User: How does this 90-residue minibinder sit on its target, a bacterial bAvd-like domain-containing protein?

Target: MSLDKLQVYTKTSDYMCWLFPITTAFPKAQRFVLAQRIENTVLSIIECIIESNASRQKVPLIRQALTKLEVLQVLMRFAKDQRFVSLKQYEISSQRLAEIGRLLGGWMRQARQHESRSNPHAQSKPLGGQFGNPG

Starting design: PFSEQQIMKMILSLIFSAMQVARRIKVLEDEKEEAEEAEEEDEEEEYGEDYEEEAEELEREIEEAERKLRELREAIARLRRLLRELEEAS

Predicted starting complex, target first:
Amino acid sequence: MSLDKLQVYTKTSDYMCWLFPITTAFPKAQRFVLAQRIENTVLSIIECIIESNASRQKVPLIRQALTKLEVLQVLMRFAKDQRFVSLKQYEISSQRLAEIGRLLGGWMRQARQHESRSNPHAQSKPLGGQFGNPG
Amino acid sequence: PFSEQQIMKMILSLIFSAMQVARRIKVLEDEKEEAEEAEEEDEEEEYGEDYEEEAEELEREIEEAERKLRELREAIARLRRLLRELEEAS
């Protein structure tokens, strides 16, 4: 549904607004690289969402956002392990990122369904037979 | 007159600006903390007034930056409401 794209955009931008005071409080310059990496990863996800909204072929962009979300989860775990974020902040982050992931997944399923209807089954991916069946 | 796509880009730009202001506030807060520590360590108090004046000026800069941050957050909130209204109208 069209509501899913608004929800994923809103939840991701809200996450960024929640996050940047936390990453701004990371210890000084020798650890600053991690804060920038986390921030840039979230900004990249938001950019993917914006680009997907304008694209007729959304699935590759949404998949890219999901891949970046996986990286972000790893970075946030590392930040927790280094004690740059508290356990409570990490739990809140994990809950928000899981929600964003579910919204991206729903949007991708919707986009695949729409693209399948726009591309007749015979054109989407011709398979000459059952020889492509992996064993 | 702004499209959904334009509003999303505007929100992202405002978020980036808010991040820059938040970072500046943190730098100013660190500098103010250092000035306050120097004021406390000046046993002769000859230099304490200089550090006290520095801390007061930094506090004014922090307050100005905090006002800017609030303005940016309010602008983001307004654009988020507009985005929701456009989606509901479609």

Reply: The structures and effects on binding all come from computation, not experiment. The binder's first helix supplies most of the interface. Its Met8, Ile11 and Leu12 cover target Tyr9, Ile46 and Ile50, while its Ala18, Met19 and Ala22 gather around target Phe20. Binder Arg23 forms a salt bridge with target Glu39. On the second helix, Arg80 engages target Ser13 and Asp14, and Leu83 and Glu87 rest against target Leu6.

User: What happens with glutamate in place of the binder's Gln5, isoleucine in place of Ala18 and glutamine in place of Asp30?

Reply: The predicted effect is strongly negative. Glu5 loses glutamine's hydrogen bonds to target Asn53 and the Ile50 backbone, plausibly because a carboxylate has no hydrogen to donate. Ile18 loses alanine's contact with target Phe20, while position 30 stays marginal. The changes come together, so their shares are unknown.

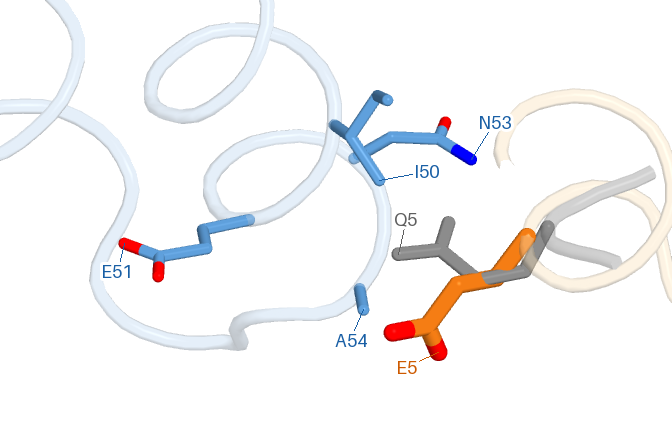
Glutamate in place of Gln5 near target Ile50, Asn53 and Ala54, with the old side chain gray, the new one orange and target residues blue. Dashes in these pictures mark polar contacts in a single prediction; the text follows the consensus of the predictions, so the two can differ.

User: And serine in place of Ile11, glutamine in place of Ala22 and alanine in place of Leu69?

Reply: This design has a negative predicted effect. Ser11 adds a hydrogen bond to target Tyr9, but Gln22 leaves target Phe20, and Ala69 loses leucine's faint contact with that ring. Reduced nonpolar coverage may outweigh the new bond, although binder Ile15 now reaches the ring.

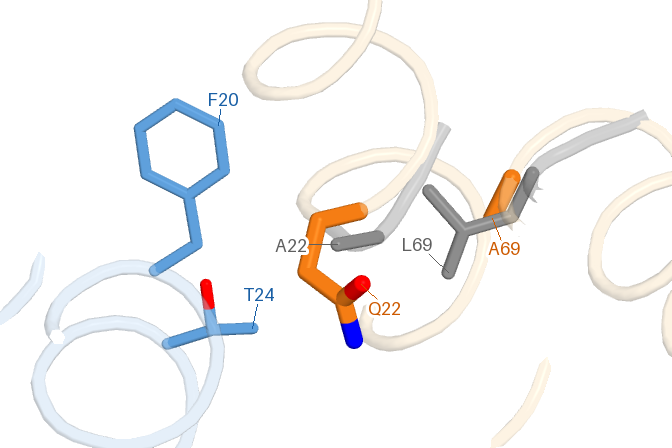
Glutamine in place of Ala22 and alanine in place of Leu69, with target Phe20 and Thr24.

User: What about leucine in place of Ala22, lysine in place of Arg23 and isoleucine in place of Leu69?

Reply: The predicted effect is about neutral, so the start remains the running best. Leu22 keeps target Phe20 and adds Pro21, and Lys23 preserves the salt bridge to target Glu39. Ile69 makes no lasting contact. Conserving nonpolar character and charge seems tolerated here.

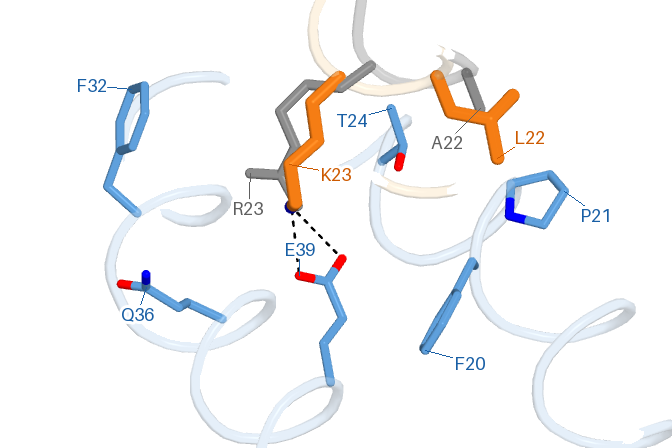
Lysine in place of Arg23 and leucine in place of Ala22, with target Phe20, Pro21 and Glu39.

User: Phenylalanine in place of Ala18, valine in place of Met19 and glutamine in place of Arg23?

Reply: The effect is predicted to be strongly negative. The binder cannot be placed reliably, so its new contacts are unknown. Met19 originally spans target Met16, Phe20, Glu39 and Leu43. Valine may be too short for that, and glutamine lacks the charge for Arg23's salt bridge.

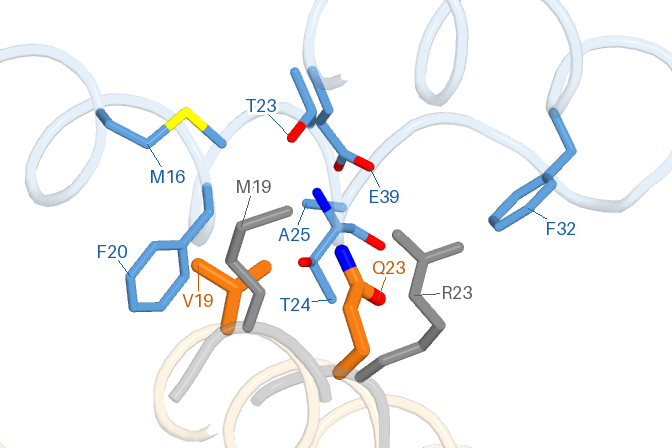
Valine in place of Met19 and glutamine in place of Arg23, overlaid on the earlier pose beside target Met16, Phe20 and Glu39.

User: How about threonine in place of Lys26, glutamate in place of Arg73 and aspartate in place of Leu83?

Reply: These give a large negative predicted effect, with no dependable binding arrangement. In the running best, Lys26 lies against target Thr24, Arg73 grazes target Phe20, and Leu83 covers target Leu6 and Tyr9. Burying aspartate's charge in that last patch is one plausible cost.

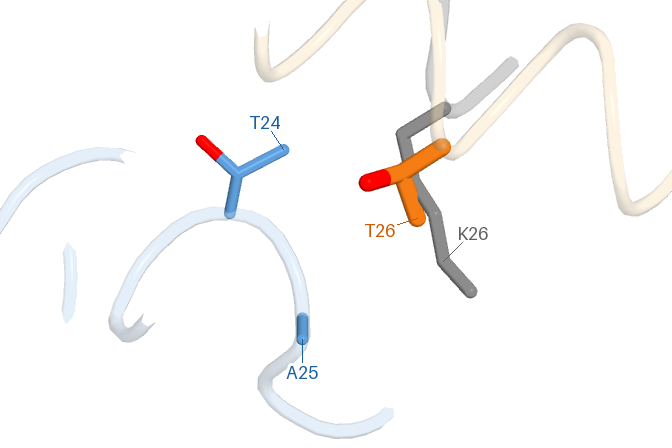
Threonine in place of Lys26, overlaid on the earlier pose beside target Thr24 and Ala25.

User: Tyrosine in place of Ile11, lysine in place of Arg23 and threonine in place of Leu83?

Reply: Here the predicted effect is negative. Tyr11 keeps target Tyr9 and adds Ser13, and Lys23 retains the salt bridge. Thr83 holds target Leu6 but loses Tyr9, suggesting that a smaller, more polar side chain covers this patch less well.

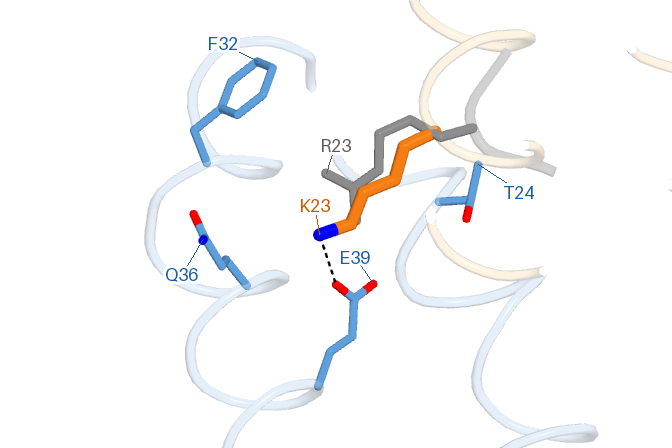
Lysine in place of Arg23, with target Phe32, Gln36 and Glu39.

User: What follows from asparagine in place of both Glu4 and Met8, with leucine in place of Ile15?

Reply: A negative effect is predicted. Position 4 loses its salt bridge to target Lys5, position 8 leaves target Tyr9, and position 15 lets go of target Ser13 and Cys17. The binder shifts and picks up contacts with target Leu43 and Glu47, apparently too little to compensate.

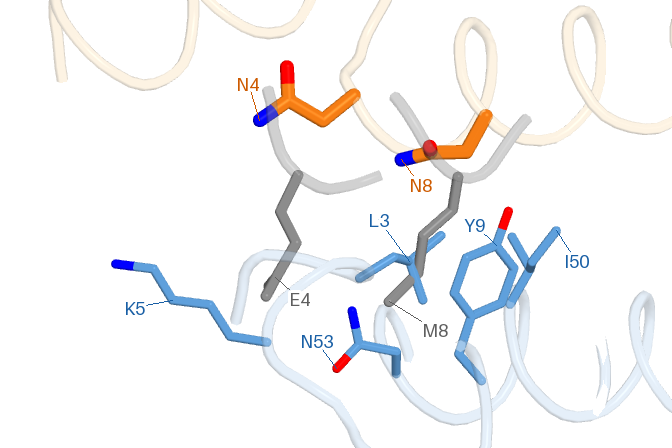
Asparagine in place of Met8 and Glu4, with target Leu3, Lys5, Tyr9 and Ile50.

User: Valine in place of both Met8 and Leu83, with histidine in place of Arg80?

Reply: The predicted effect is strongly negative, and the binder's placement becomes uncertain. Judging from the old contacts, the valines shorten two side chains that meet target Tyr9, while mostly uncharged histidine is a poor substitute in the salt bridge to target Asp14.

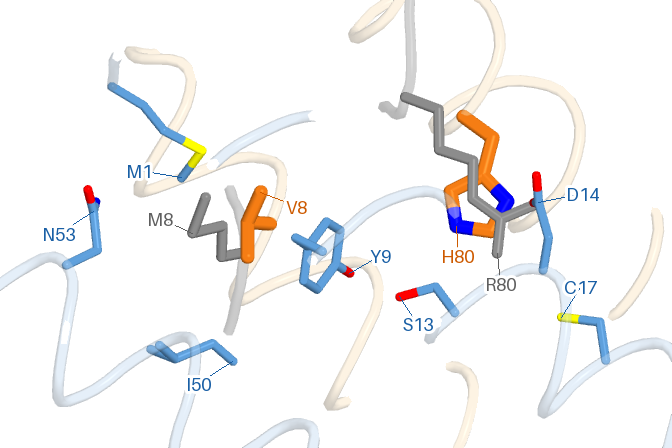
Valine in place of Met8 and histidine in place of Arg80, with target Tyr9, Ser13, Asp14 and Ile50.

User: And lysine in place of Arg80?

Reply: Its predicted effect is positive, and this design becomes the running best. Lys80 keeps a hydrogen bond to target Ser13 and the salt bridge to Asp14, though arginine's bond to the target backbone goes. Binder Leu69 now settles against target Phe20. The slimmer cation may let the helix seat better, but the contacts do not establish that.

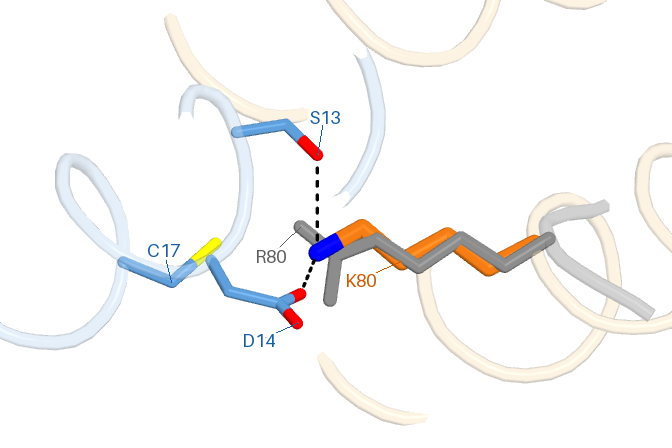
Lysine in place of Arg80, with target Ser13, Asp14 and Cys17.

User: Glutamate in place of Leu12, lysine in place of Arg84 and leucine in place of Glu87?

Reply: Against the new running best, the predicted effect is negative. Glu12 still meets target Ile46 and Ile50, but brings a charge onto nonpolar surface near target Glu47, probably causing repulsion. Position 84 loses only glancing contacts, and Leu87 trades target Met1 for Leu3.

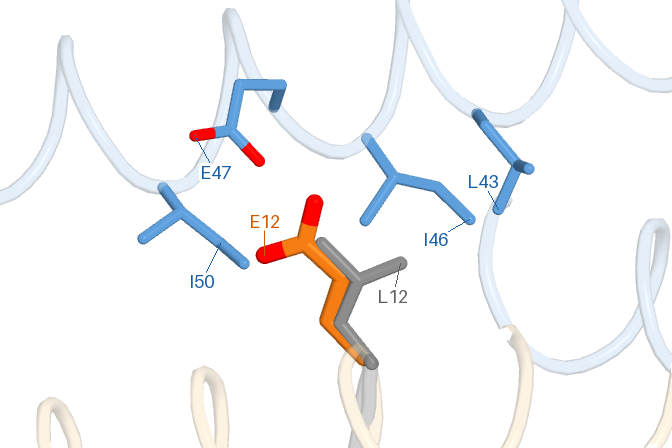
Glutamate in place of Leu12, with target Ile46, Glu47 and Ile50.

User: What about arginine in place of Leu69, methionine in place of Leu83 and proline in place of Ser90?

Reply: Together they have a strongly negative predicted effect. Met83 keeps leucine's partners, and Pro90 loses only a faint touch on target Met1. Arg69 and binder Ala22 both come away from target Phe20, so disturbed packing there may contribute, even though binder Ile15 gains that contact.

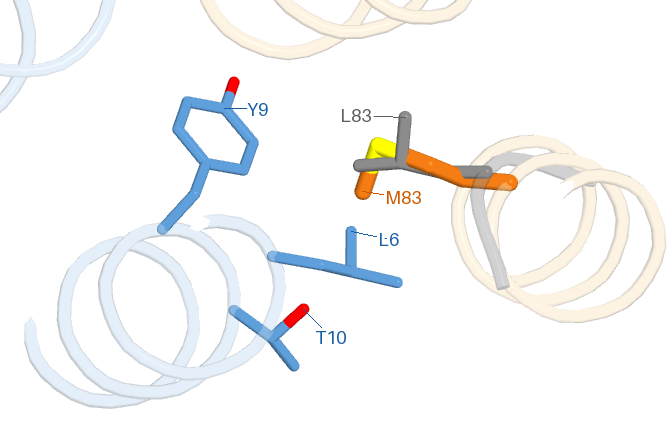
Methionine in place of Leu83, with target Leu6, Tyr9 and Thr10.

User: Leucine in place of Met19, valine in place of Lys26 and threonine in place of Ile76?

Reply: The predicted effect comes out negative. Leu19 gives up target Glu39 and Leu43 while gaining Cys17, which position 76 no longer brushes. Val26 stays on target Thr24. Binder Ala22 and Leu69 both lose target Phe20, a possible indirect cost.

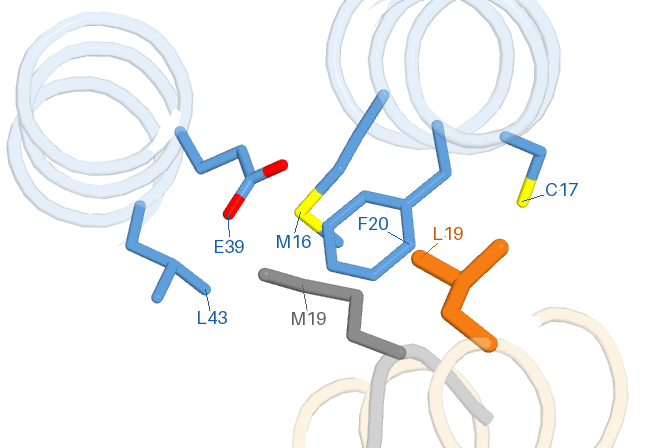
Leucine in place of Met19, with target Met16, Cys17, Phe20 and Leu43.

User: Glutamate in place of Ala22, leucine in place of Lys26 and histidine in place of Leu69?

Reply: A large negative effect is predicted. Leu26 maintains contact with target Thr24. Glu22 still lies against target Phe20, while His69 and binder Ala18 lose it. A carboxylate probably suits that hydrophobic ring less well than the nonpolar groups it had around it.

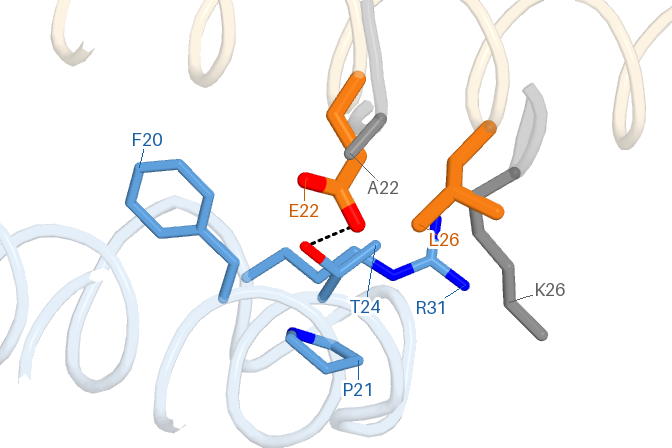
Glutamate in place of Ala22 and leucine in place of Lys26, with target Phe20, Pro21 and Thr24.

User: How about tryptophan in place of Ile11, glutamine in place of Asp30 and serine in place of Glu87?

Reply: This design's predicted effect is strongly negative. Trp11 reaches beyond target Tyr9 to Ser13 and Ile46, but binder Ile15 and Lys80 lose contacts with that serine, and binder Leu69 leaves target Phe20. The bulky ring may displace its neighbors. Ser87 also loses target Met1, and Gln30 has no stable partner.

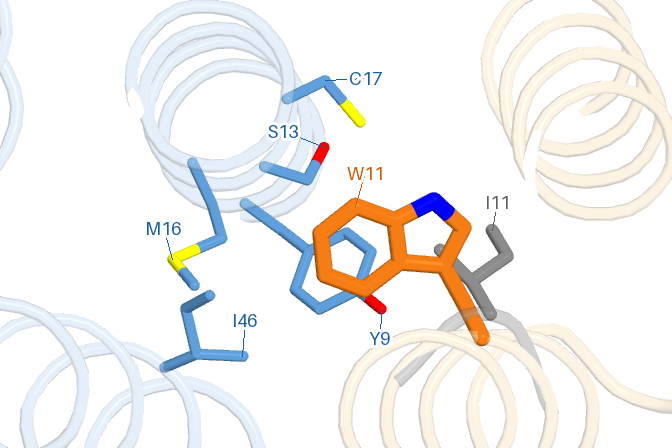
Tryptophan in place of Ile11, with target Tyr9, Ser13 and Ile46.

User: Asparagine in place of Ala18, phenylalanine in place of Leu69 and tyrosine in place of Leu83?

Reply: The predicted effect is negative by a wide margin. Tyr83 retains target Leu6 and Tyr9. Polar Asn18 takes alanine's spot against target Phe20, which Phe69 and binder Ala22 fail to hold. Shape, as well as hydrophobicity, seems to matter there.

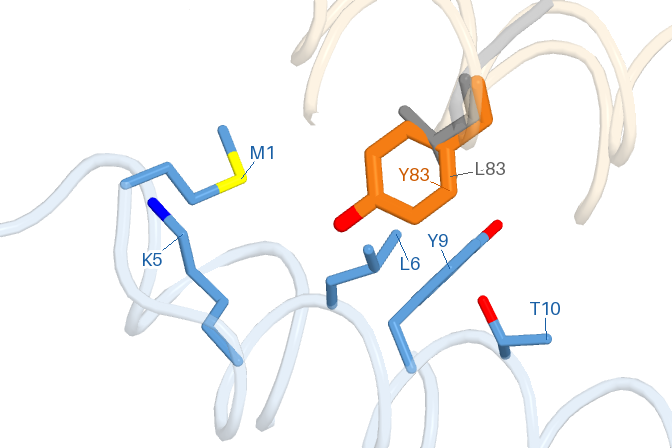
Tyrosine in place of Leu83, with target Met1, Leu6 and Tyr9.

User: And leucine in place of Met19 alone?

Reply: The predicted effect is roughly neutral, and methionine stays. Leu19 keeps target Phe20 and Glu39 but loses Met16 and Leu43. The earlier setback with Leu19 therefore probably involves Val26, Thr76 or the combination.

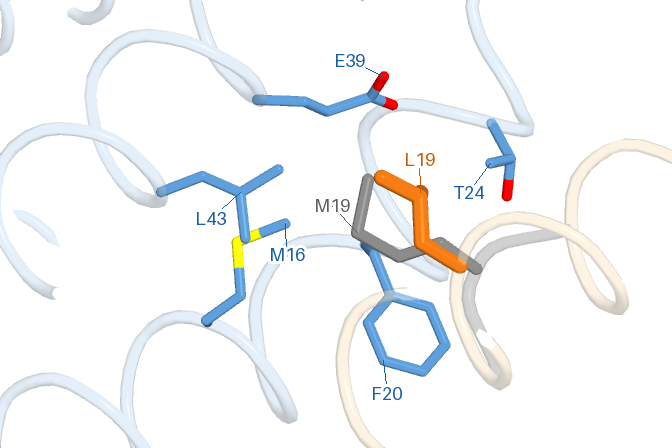
Leucine in place of Met19, with target Met16, Phe20, Glu39 and Leu43.

User: Lysine in place of both Gln5 and Phe16, with phenylalanine in place of Glu87?

Reply: The predicted effect is positive, making this the running best. Binder Lys5 exchanges glutamine's hydrogen bonds for a salt bridge to target Glu51, which binder Lys9 also joins. Where Phe16 only skims target Leu43, Lys16 lies against it and pairs with target Glu47. Phe87 extends coverage from target Met1 and Leu6 to Ser2 and Leu3. Charge matching and broader packing may both help, but neither is isolated.

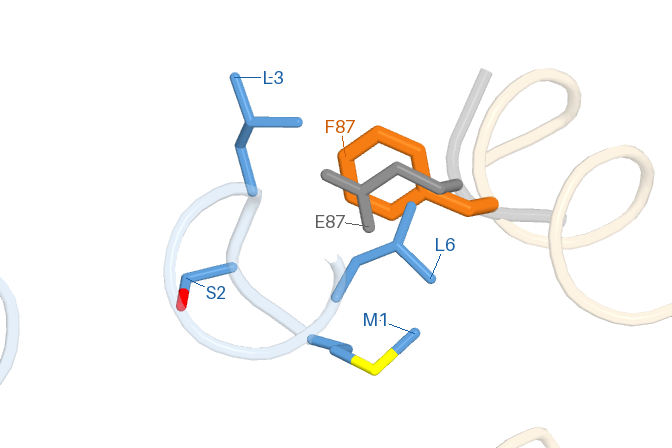
Phenylalanine in place of Glu87, with target Met1, Ser2, Leu3 and Leu6.

User: Which design is best overall, and what does this target want?

Reply: The best carries lysine in place of Gln5, Phe16 and Arg80, and phenylalanine in place of Glu87. Relative to the start, the predicted effect is strongly positive, and the interface is modelled with confidence.

Final design: PFSEKQIMKMILSLIKSAMQVARRIKVLEDEKEEAEEAEEEDEEEEYGEDYEEEAEELEREIEEAERKLRELREAIARLKRLLRELFEAS

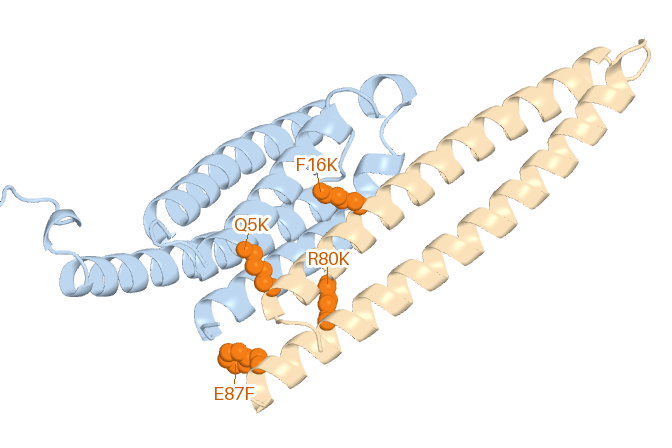
The final complex, with the target pale blue, the binder pale orange and side chains that differ from the start as orange spheres.

The predictions favor a nonpolar core of moderate-sized side chains: binder Met8, Ile11, Leu12 and Leu83 over target Leu6, Tyr9, Ile46 and Ile50, with binder Ile15 on target Cys17. Around target Phe20, they favor binder Ala18, Met19, Ala22 and Leu69, with leucine tolerated at 19 or 22.

Around that core, they favor positive charges facing the target's acids: lysines at 5 and 9 for Glu51, at 16 for Glu47 and at 80 for Asp14, and arginine or lysine at 23 for Glu39. Phenylalanine at 87 appears to suit the start of the target chain.

Most changes come in groups, so the cautions are inferences. The predictions argue against acids at binder positions 5, 12, 22 and 83, larger side chains at 18, bulky rings at 11, shorter side chains at 8 and 83, and polar replacements around target Phe20.